Mutating a minibinder against a Curtissbacteria methyltransferase

The starting design is a 70-residue minibinder that sets a strand, a loop and a helix against a methyltransferase from Candidatus Curtissbacteria. Every structure and effect described here is computed, and none is measured.

Target sequence: MYDKADKVLDQIESLQKDTFFPLIGPEKGQVLARMVAMAKPKLILEIGTLVGYSAILMAKYLPENGRIITCEIDKKSALEASRNVSLAGFSNKIQIIVGDAKKTIKNIKEQIDLLFLDAAKEEYLKYLKLAEPNLKLKGLVVADNVKIFKGNMEDFLDYVRNSGKYKSETFDFGQDAVEVSIKL

Starting binder sequence: MEAKVLKVKGDIVTLKVDGKEVKIHAFGPNAHRAIRHFLQLKRAETGDTPEEIEKLNKELMKEVEEMEKQ

A model of the two together, with the target as the first chain:
């Protein structure tokens, strides 16, 4: 059913008619949405809010008691994301924290069910390592841009694919890919 | 790939990339990420290496910073 969250997502997408900025896109977005719907996470931690598109997308599939903490270093983007979240009707589910993601992750003491990585590509492993003590067993790590930025995150990809600590799968859509990793 | 900054106005950075204008919504300190992301997608059409794109992005970001000081 088309609702006010869908209307906000459409409005954000319409900004791309005249300008470029990165959105996860429909194919990779469906992978993210399916992971949320399947896992029914109580807590999602997102690194990289931008204007709130992915946070709003994930919130559509949250269980009733689920929530999202999303981190954004740029205050202007975070204010826009806050407006979009409110318009989408998710102010009670999405908390936006402005600041350095590494500090935010260290302050999260509750169990994380799904970690979504979509910020500084060179920092994916560092973000994962900081969150890992609170990431639940069988919790999910979803990482965007693992094909076009492969060279910037080889340490992260090696860790989730080859360390034995995760079961990992790449969803390749041609121009780009998403990595989904399950903590063992 | 050839690219230069034409204009910075608010959150919009206008580039010229291989003769065509592109407007990038830069979002403050995320400017380098948005430009970088665009260029990495574009290199599939141009044959540039990821390393060449990283160098170009650094150069473009210097141009953006200089225009913002003025």

The binder's third strand runs along a target loop, where binder Lys23 and His25 make backbone hydrogen bonds with target Phe20. The binder's Ile24, His37, Phe38 and Leu41 gather around that same residue. In the loop after the strand, binder Phe27 rests on target Phe21, Leu50 and Val51. On the first helix, binder Arg36 forms a salt bridge with target Glu122 and lies against target Phe149.

The first candidate is N30R, and its predicted affinity stays level with that of the starting design. In the binder's loop, Asn30 hydrogen bonds to target Glu72, whereas arginine leans on target Asp74. Binder Leu41 also picks up target Gln175. The exchange appears even, and the starting design is kept.

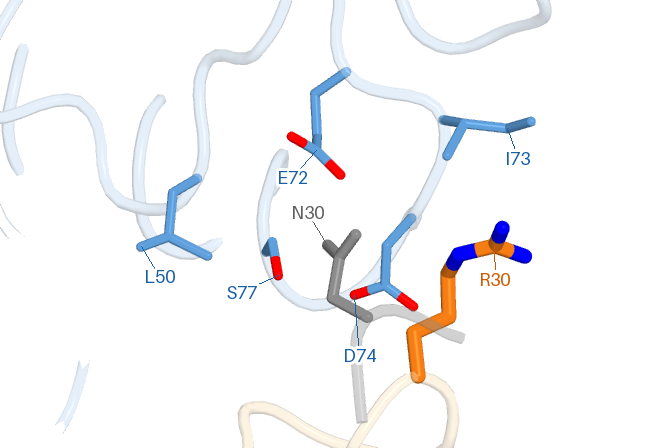
N30R near target Glu72 and Asp74, with the old side chain in gray, the new one in orange and target residues in blue. Only one of the repeated predictions is pictured each time, with dashes for its possible hydrogen bonds; only those that persist from model to model count as bonds in the text.

Next comes F38Q, which according to the structural model greatly decreases binding. Phe38 on the binder's helix sits against target Phe20, and with glutamine there the binder cannot be placed reliably. There are no new contacts to inspect, but a polar amide is probably a poor substitute for an aromatic ring.

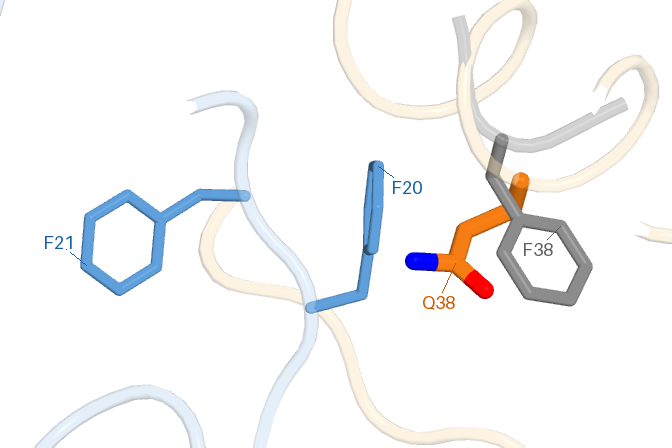
F38Q laid onto the earlier design's pose, beside target Phe20 and Phe21.

With R36Y, predicted binding seems weaker than for the starting design. Tyrosine keeps the helix's contact with target Phe149 but has no charge to pair with target Glu122, which likely accounts for the decline. Binder His37 also loses touch with target Ile148.

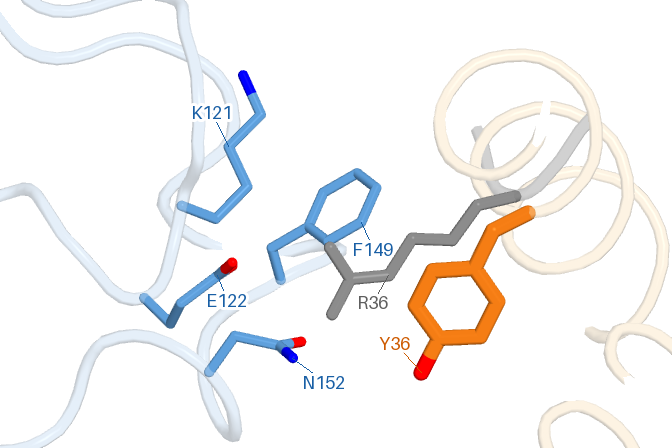
R36Y with target Glu122 and Phe149.

For the F38N candidate, computed affinity declines sharply. Asparagine is shorter than glutamine and similarly polar, and again no dependable binding arrangement emerges. Target Phe20 seems to need a broad nonpolar surface from this helix position.

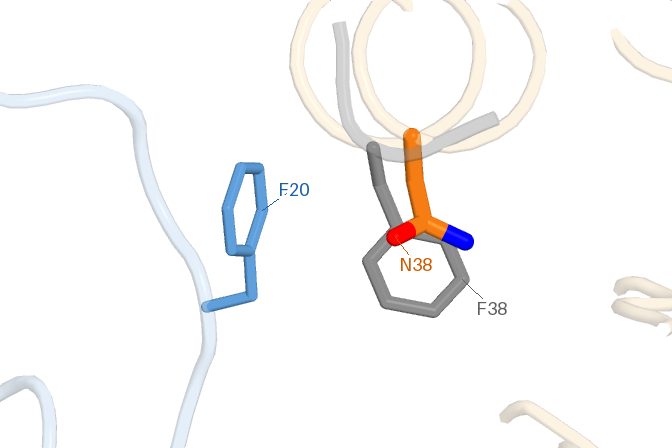
F38N superimposed on the earlier design's pose, beside target Phe20.

For A34H, predicted affinity rises relative to the starting design. Ala34 on the binder's helix only grazes target Phe20 and Pro22, while histidine settles against target Pro22 and Leu50, plausibly filling space that a methyl group leaves empty. Hydrogen bonds also appear between the backbone of binder Phe27 and target Ser77, and between binder Arg43 and the backbone of target Ile148. This becomes the best design so far.

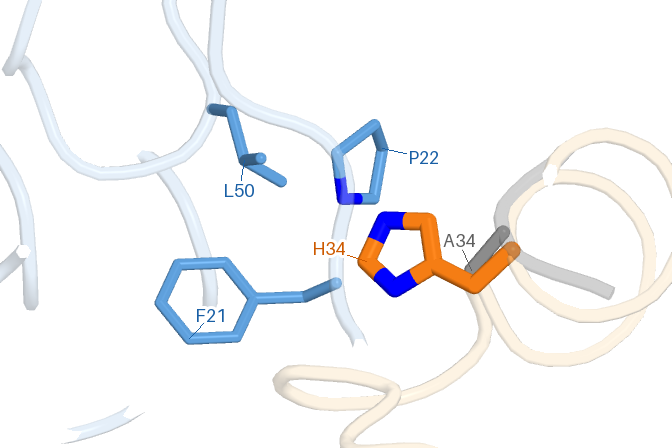
A34H with target Phe21, Pro22 and Leu50.

Adding H25N increases binding, according to the model. On the binder's strand, asparagine keeps histidine's backbone hydrogen bond to target Phe20 and its contact with target Phe21. The differences lie elsewhere: binder Phe27 trades its hydrogen bond for packing against target Lys76, Ser77 and Glu80, and binder His37 leaves target Phe149. The smaller side chain may let the neighboring loop settle differently. H25N is carried forward with A34H.

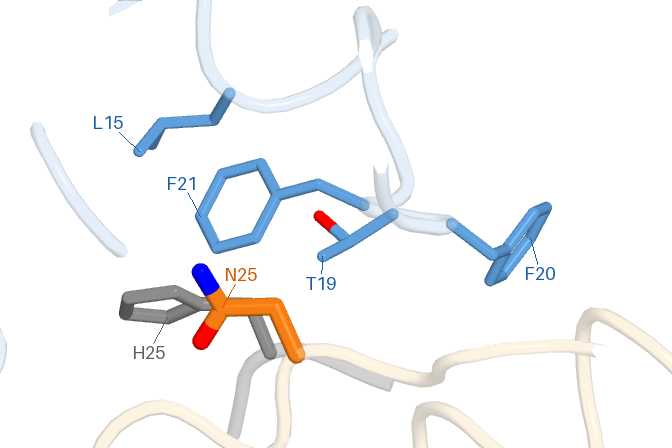
H25N with target Thr19, Phe20 and Phe21.

At the same position, N25L gives modelled binding that seems weaker than for the best design so far. Leucine preserves the local contacts, and binder His37 regains target Phe149, but binder Phe27 comes away from target Phe21, Val51 and Glu80. The cost may therefore fall on a neighbor, a reason to look beyond the mutated residue. Asn25 stays in the binder.

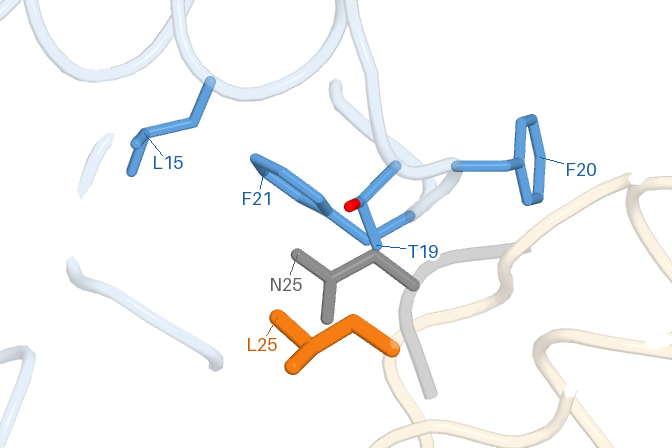
N25L with target Leu15, Phe20 and Phe21.

R36Y is now tried on the design carrying A34H and H25N, and predicted affinity declines. As before, tyrosine touches target Phe149 but gives up the salt bridge to target Glu122. Binder His37 returns to target Phe149 without making up the difference. A loss in both backgrounds strengthens the inference that the charge pair matters.

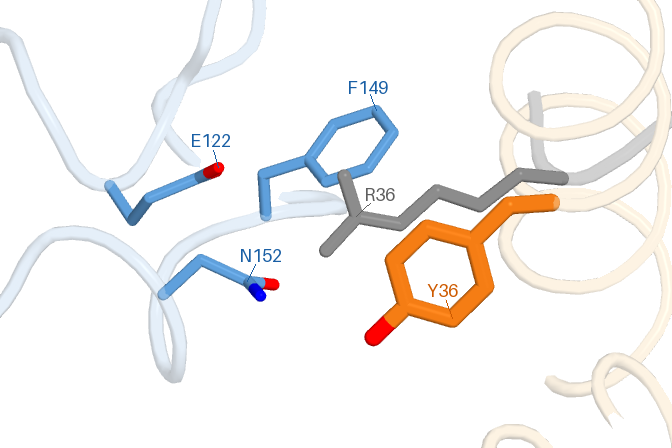
R36Y with target Glu122, Phe149 and Asn152.

For H34E, computed affinity falls far below that of the best design so far. In this comparison the binder's histidine touches target Phe21, Pro22 and Leu50, and glutamate retains only Pro22. Target Ser77 also switches its hydrogen bond from binder Asn30 to binder Arg33. Replacing a ring with a negative charge probably suits this nonpolar patch badly.

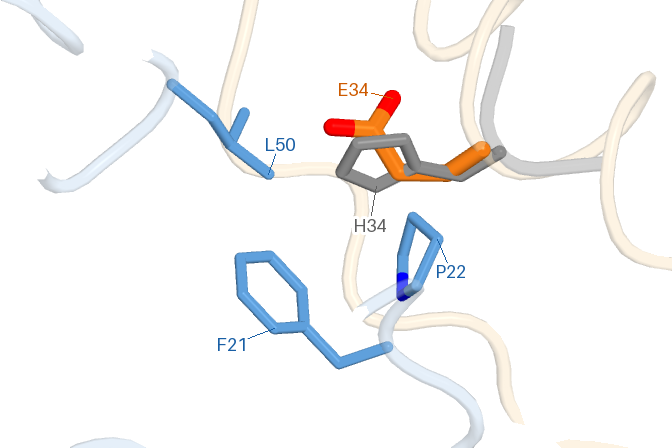
H34E with target Phe21, Pro22 and Leu50.

The model predicts that F38S decreases binding by a wide margin. Serine removes the helix's ring from beside target Phe20, and the binder's placement becomes uncertain. A small hydroxyl side chain appears no more able to cover that residue than the amides are.

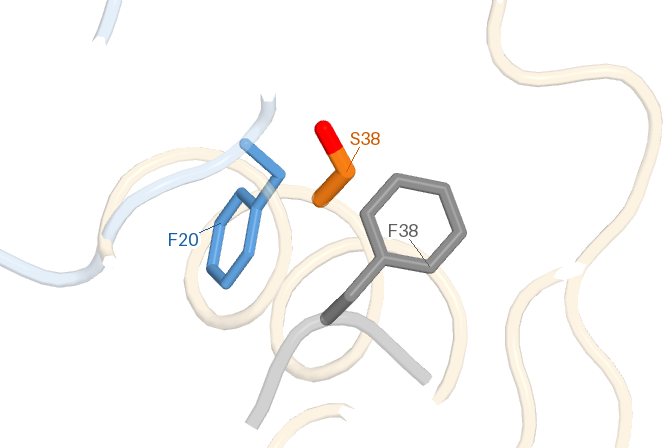
F38S overlaid on the earlier design's pose, beside target Phe20.

With E45R, expected binding strength seems lower than for the best design so far. This position lies farther along the binder's helix, and both glutamate and arginine merely brush target Gln175. The mutation reverses a charge, but the contacts do not explain the result.

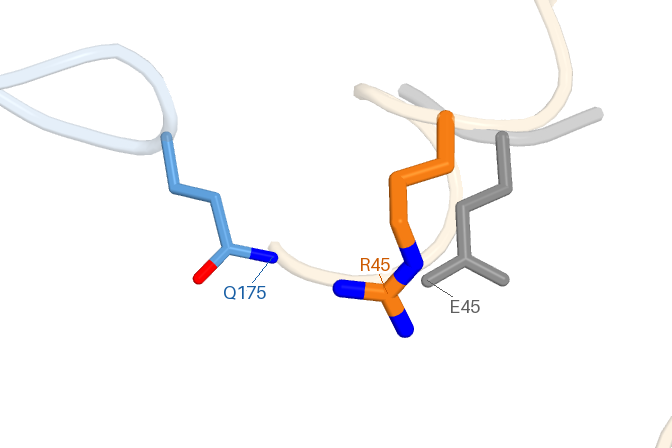
E45R with target Gln175.

The next candidate combines P29G and F38Y, and its predicted affinity improves. In the binder's loop, Pro29 rests on target Asp74, while glycine hydrogen bonds to it through the backbone. Glycine is more flexible than proline and has the backbone NH that proline lacks. On the helix, binder Tyr38 keeps an aromatic ring against target Phe20.

Nearby, binder Phe27 recovers its backbone hydrogen bond to target Ser77 in place of packing against target Lys76 and Ser77. Binder His37 regains target Phe149, and binder Asn25 loses target Phe21. Neither mutation is tested alone, so the credit cannot be divided, and both join the best design so far.

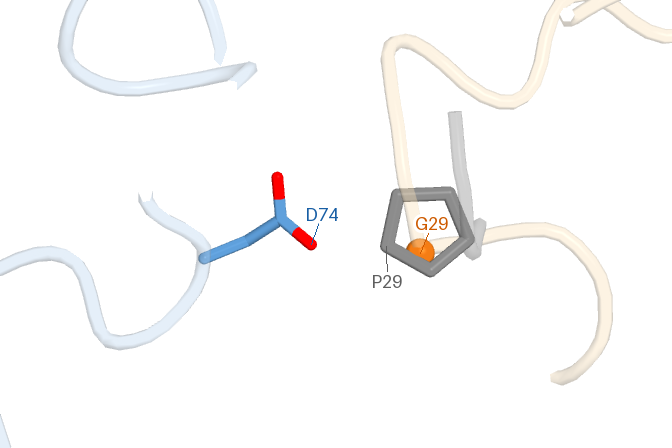
P29G with target Asp74.

For F27A together with L41V, modelled affinity falls. In the binder's loop, alanine keeps target Phe21 and the backbone bond to target Ser77 but no longer reaches target Leu50 or Val51. On the helix, leucine lies against target Phe20 and Ile148, whereas valine only skims target Ile148 and Gln175. Binder Asn25 and His34 gain contact with target Phe21, but binder Glu54 comes close to the like-charged target Glu122. Lost nonpolar packing is a likely cause, though neither mutation can be singled out, and both are dropped.

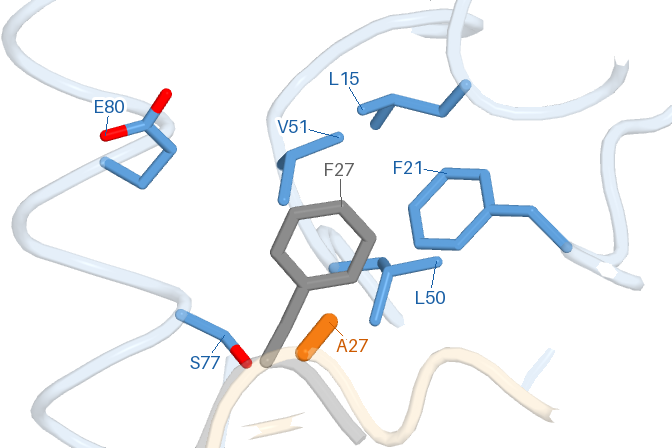
F27A with target Phe21, Leu50, Val51 and Ser77.

According to the model, R33H leaves binding essentially unaffected. Arg33 on the binder's helix forms a salt bridge with target Glu72, while histidine finds no lasting partner, and binder Asn25 regains target Phe21. This salt bridge seems more dispensable than the one to target Glu122. With no clear gain, arginine stays.

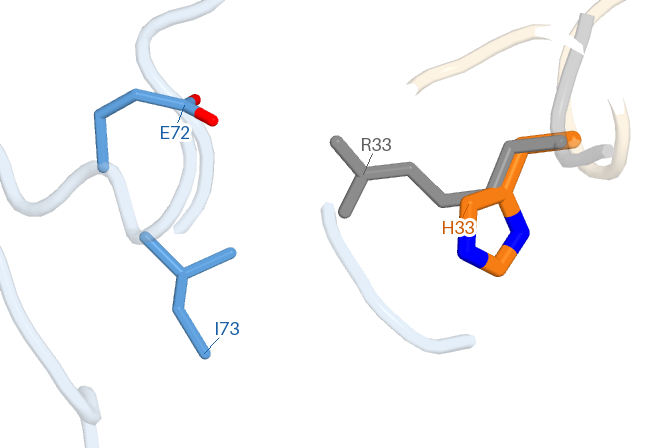
R33H with target Glu72 and Ile73.

Predicted binding for K23M seems level with the best design so far. Like lysine, methionine on the binder's strand lies against target Thr19 and keeps the backbone hydrogen bond to target Phe20. Neither contact requires a charge, which may explain the tolerance. The mutation is not adopted.

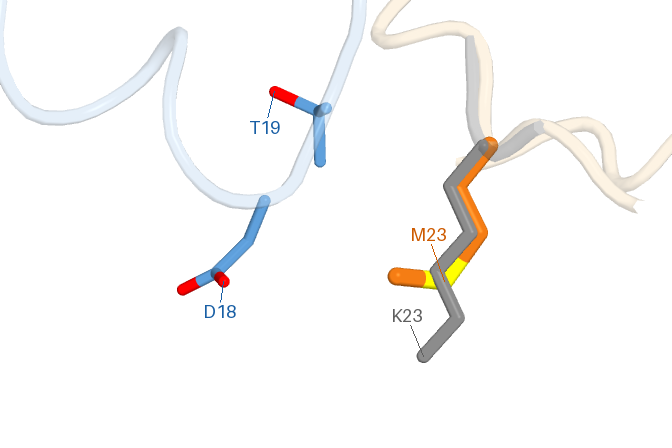
K23M with target Asp18 and Thr19.

For F27L, computed affinity holds steady. Leucine in the binder's loop keeps target Phe21 but gives up target Leu50, Val51 and the hydrogen bond to Ser77, lying instead along target Lys76, Ser77 and Glu80. Binder Asn25 and His34 also meet target Phe21. The new packing appears to offset the old, and phenylalanine is retained.

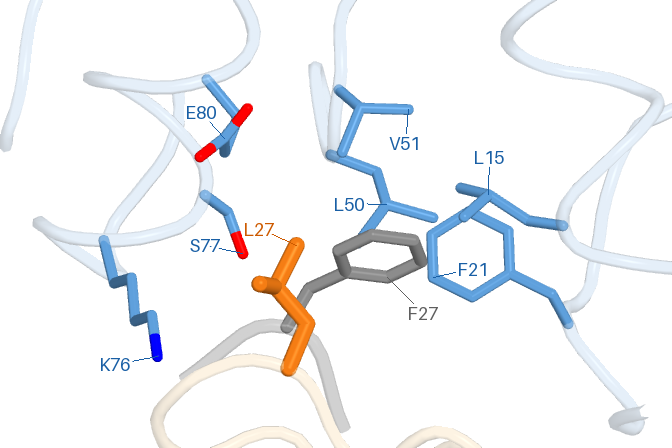
F27L with target Phe21, Leu50, Val51, Lys76, Ser77 and Glu80.

When K23D is paired with F27L, predicted affinity stays level with the best design so far. Leucine repeats the rearrangement just described, and aspartate keeps the strand's contacts with target Thr19 and Phe20. Even a reversed charge seems acceptable at binder position 23, as might be expected of a residue working mainly through its backbone. Neither mutation is kept.

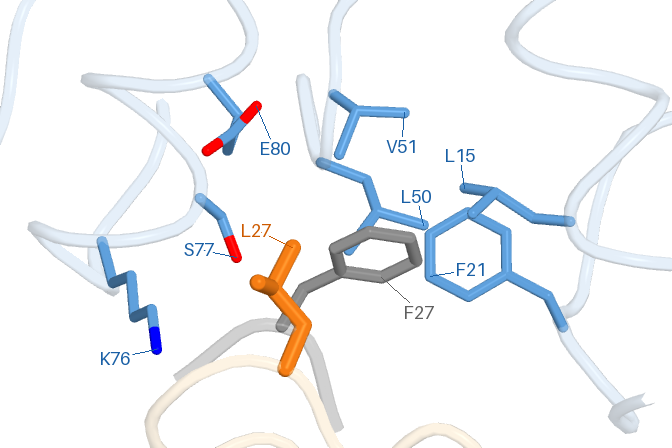
F27L with target Phe21, Lys76, Ser77 and Glu80.

In the model, I24V leaves binding about the same. Isoleucine on the binder's strand presses against target Phe20, and the shorter valine hardly reaches it. That part of the packing appears to contribute little, and isoleucine remains.

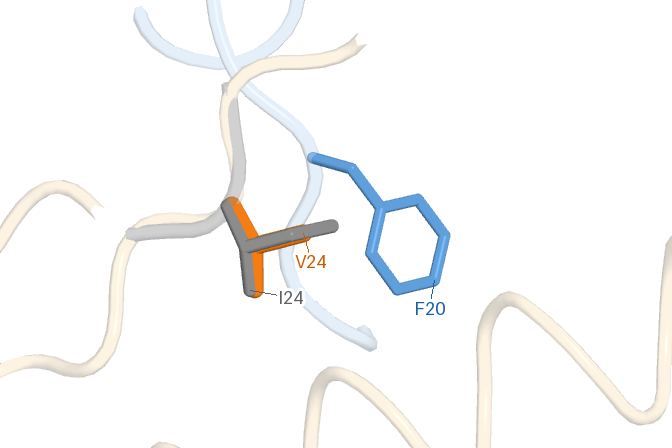
I24V with target Phe20.

The best design overall carries H25N, P29G, A34H and F38Y. It is predicted to bind far better than the starting design, and its interface is modelled with confidence.

Final binder sequence: MEAKVLKVKGDIVTLKVDGKEVKINAFGGNAHRHIRHYLQLKRAETGDTPEEIEKLNKELMKEVEEMEKQ

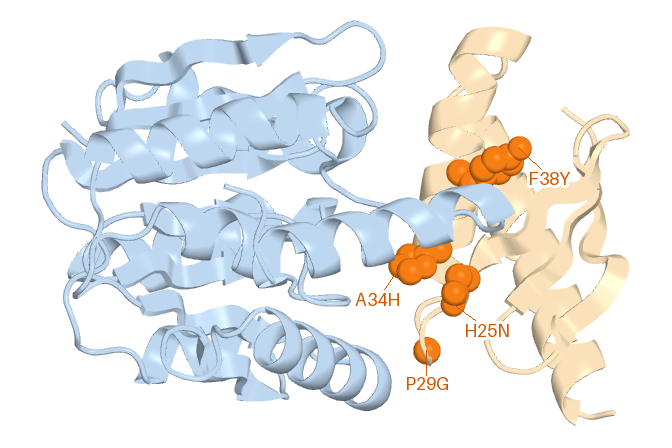
The whole final complex, with the target in pale blue, the binder in pale orange and side chains that differ from the start as orange spheres.

The predictions favor a binder built around target Phe20, with backbone hydrogen bonds from binder positions 23 and 25 and packing from binder His37, Leu41 and an aromatic ring at 38. They favor histidine at binder position 34 against target Pro22 and Leu50, asparagine over histidine or leucine at binder position 25, and arginine at binder position 36 opposite target Glu122. In the binder's loop, position 27 suits a sizeable nonpolar side chain, either phenylalanine or leucine, and glycine at 29 is favored in combination with tyrosine at 38.

Binder positions 23, 24, 30 and 33 tolerate the substitutions tried. The changes to avoid in the binder, by these predictions, are a nonaromatic polar residue at 38, glutamate at 34, loss of the positive charge at 36, arginine at 45, and shrinking the side chains at 27 and 41 together.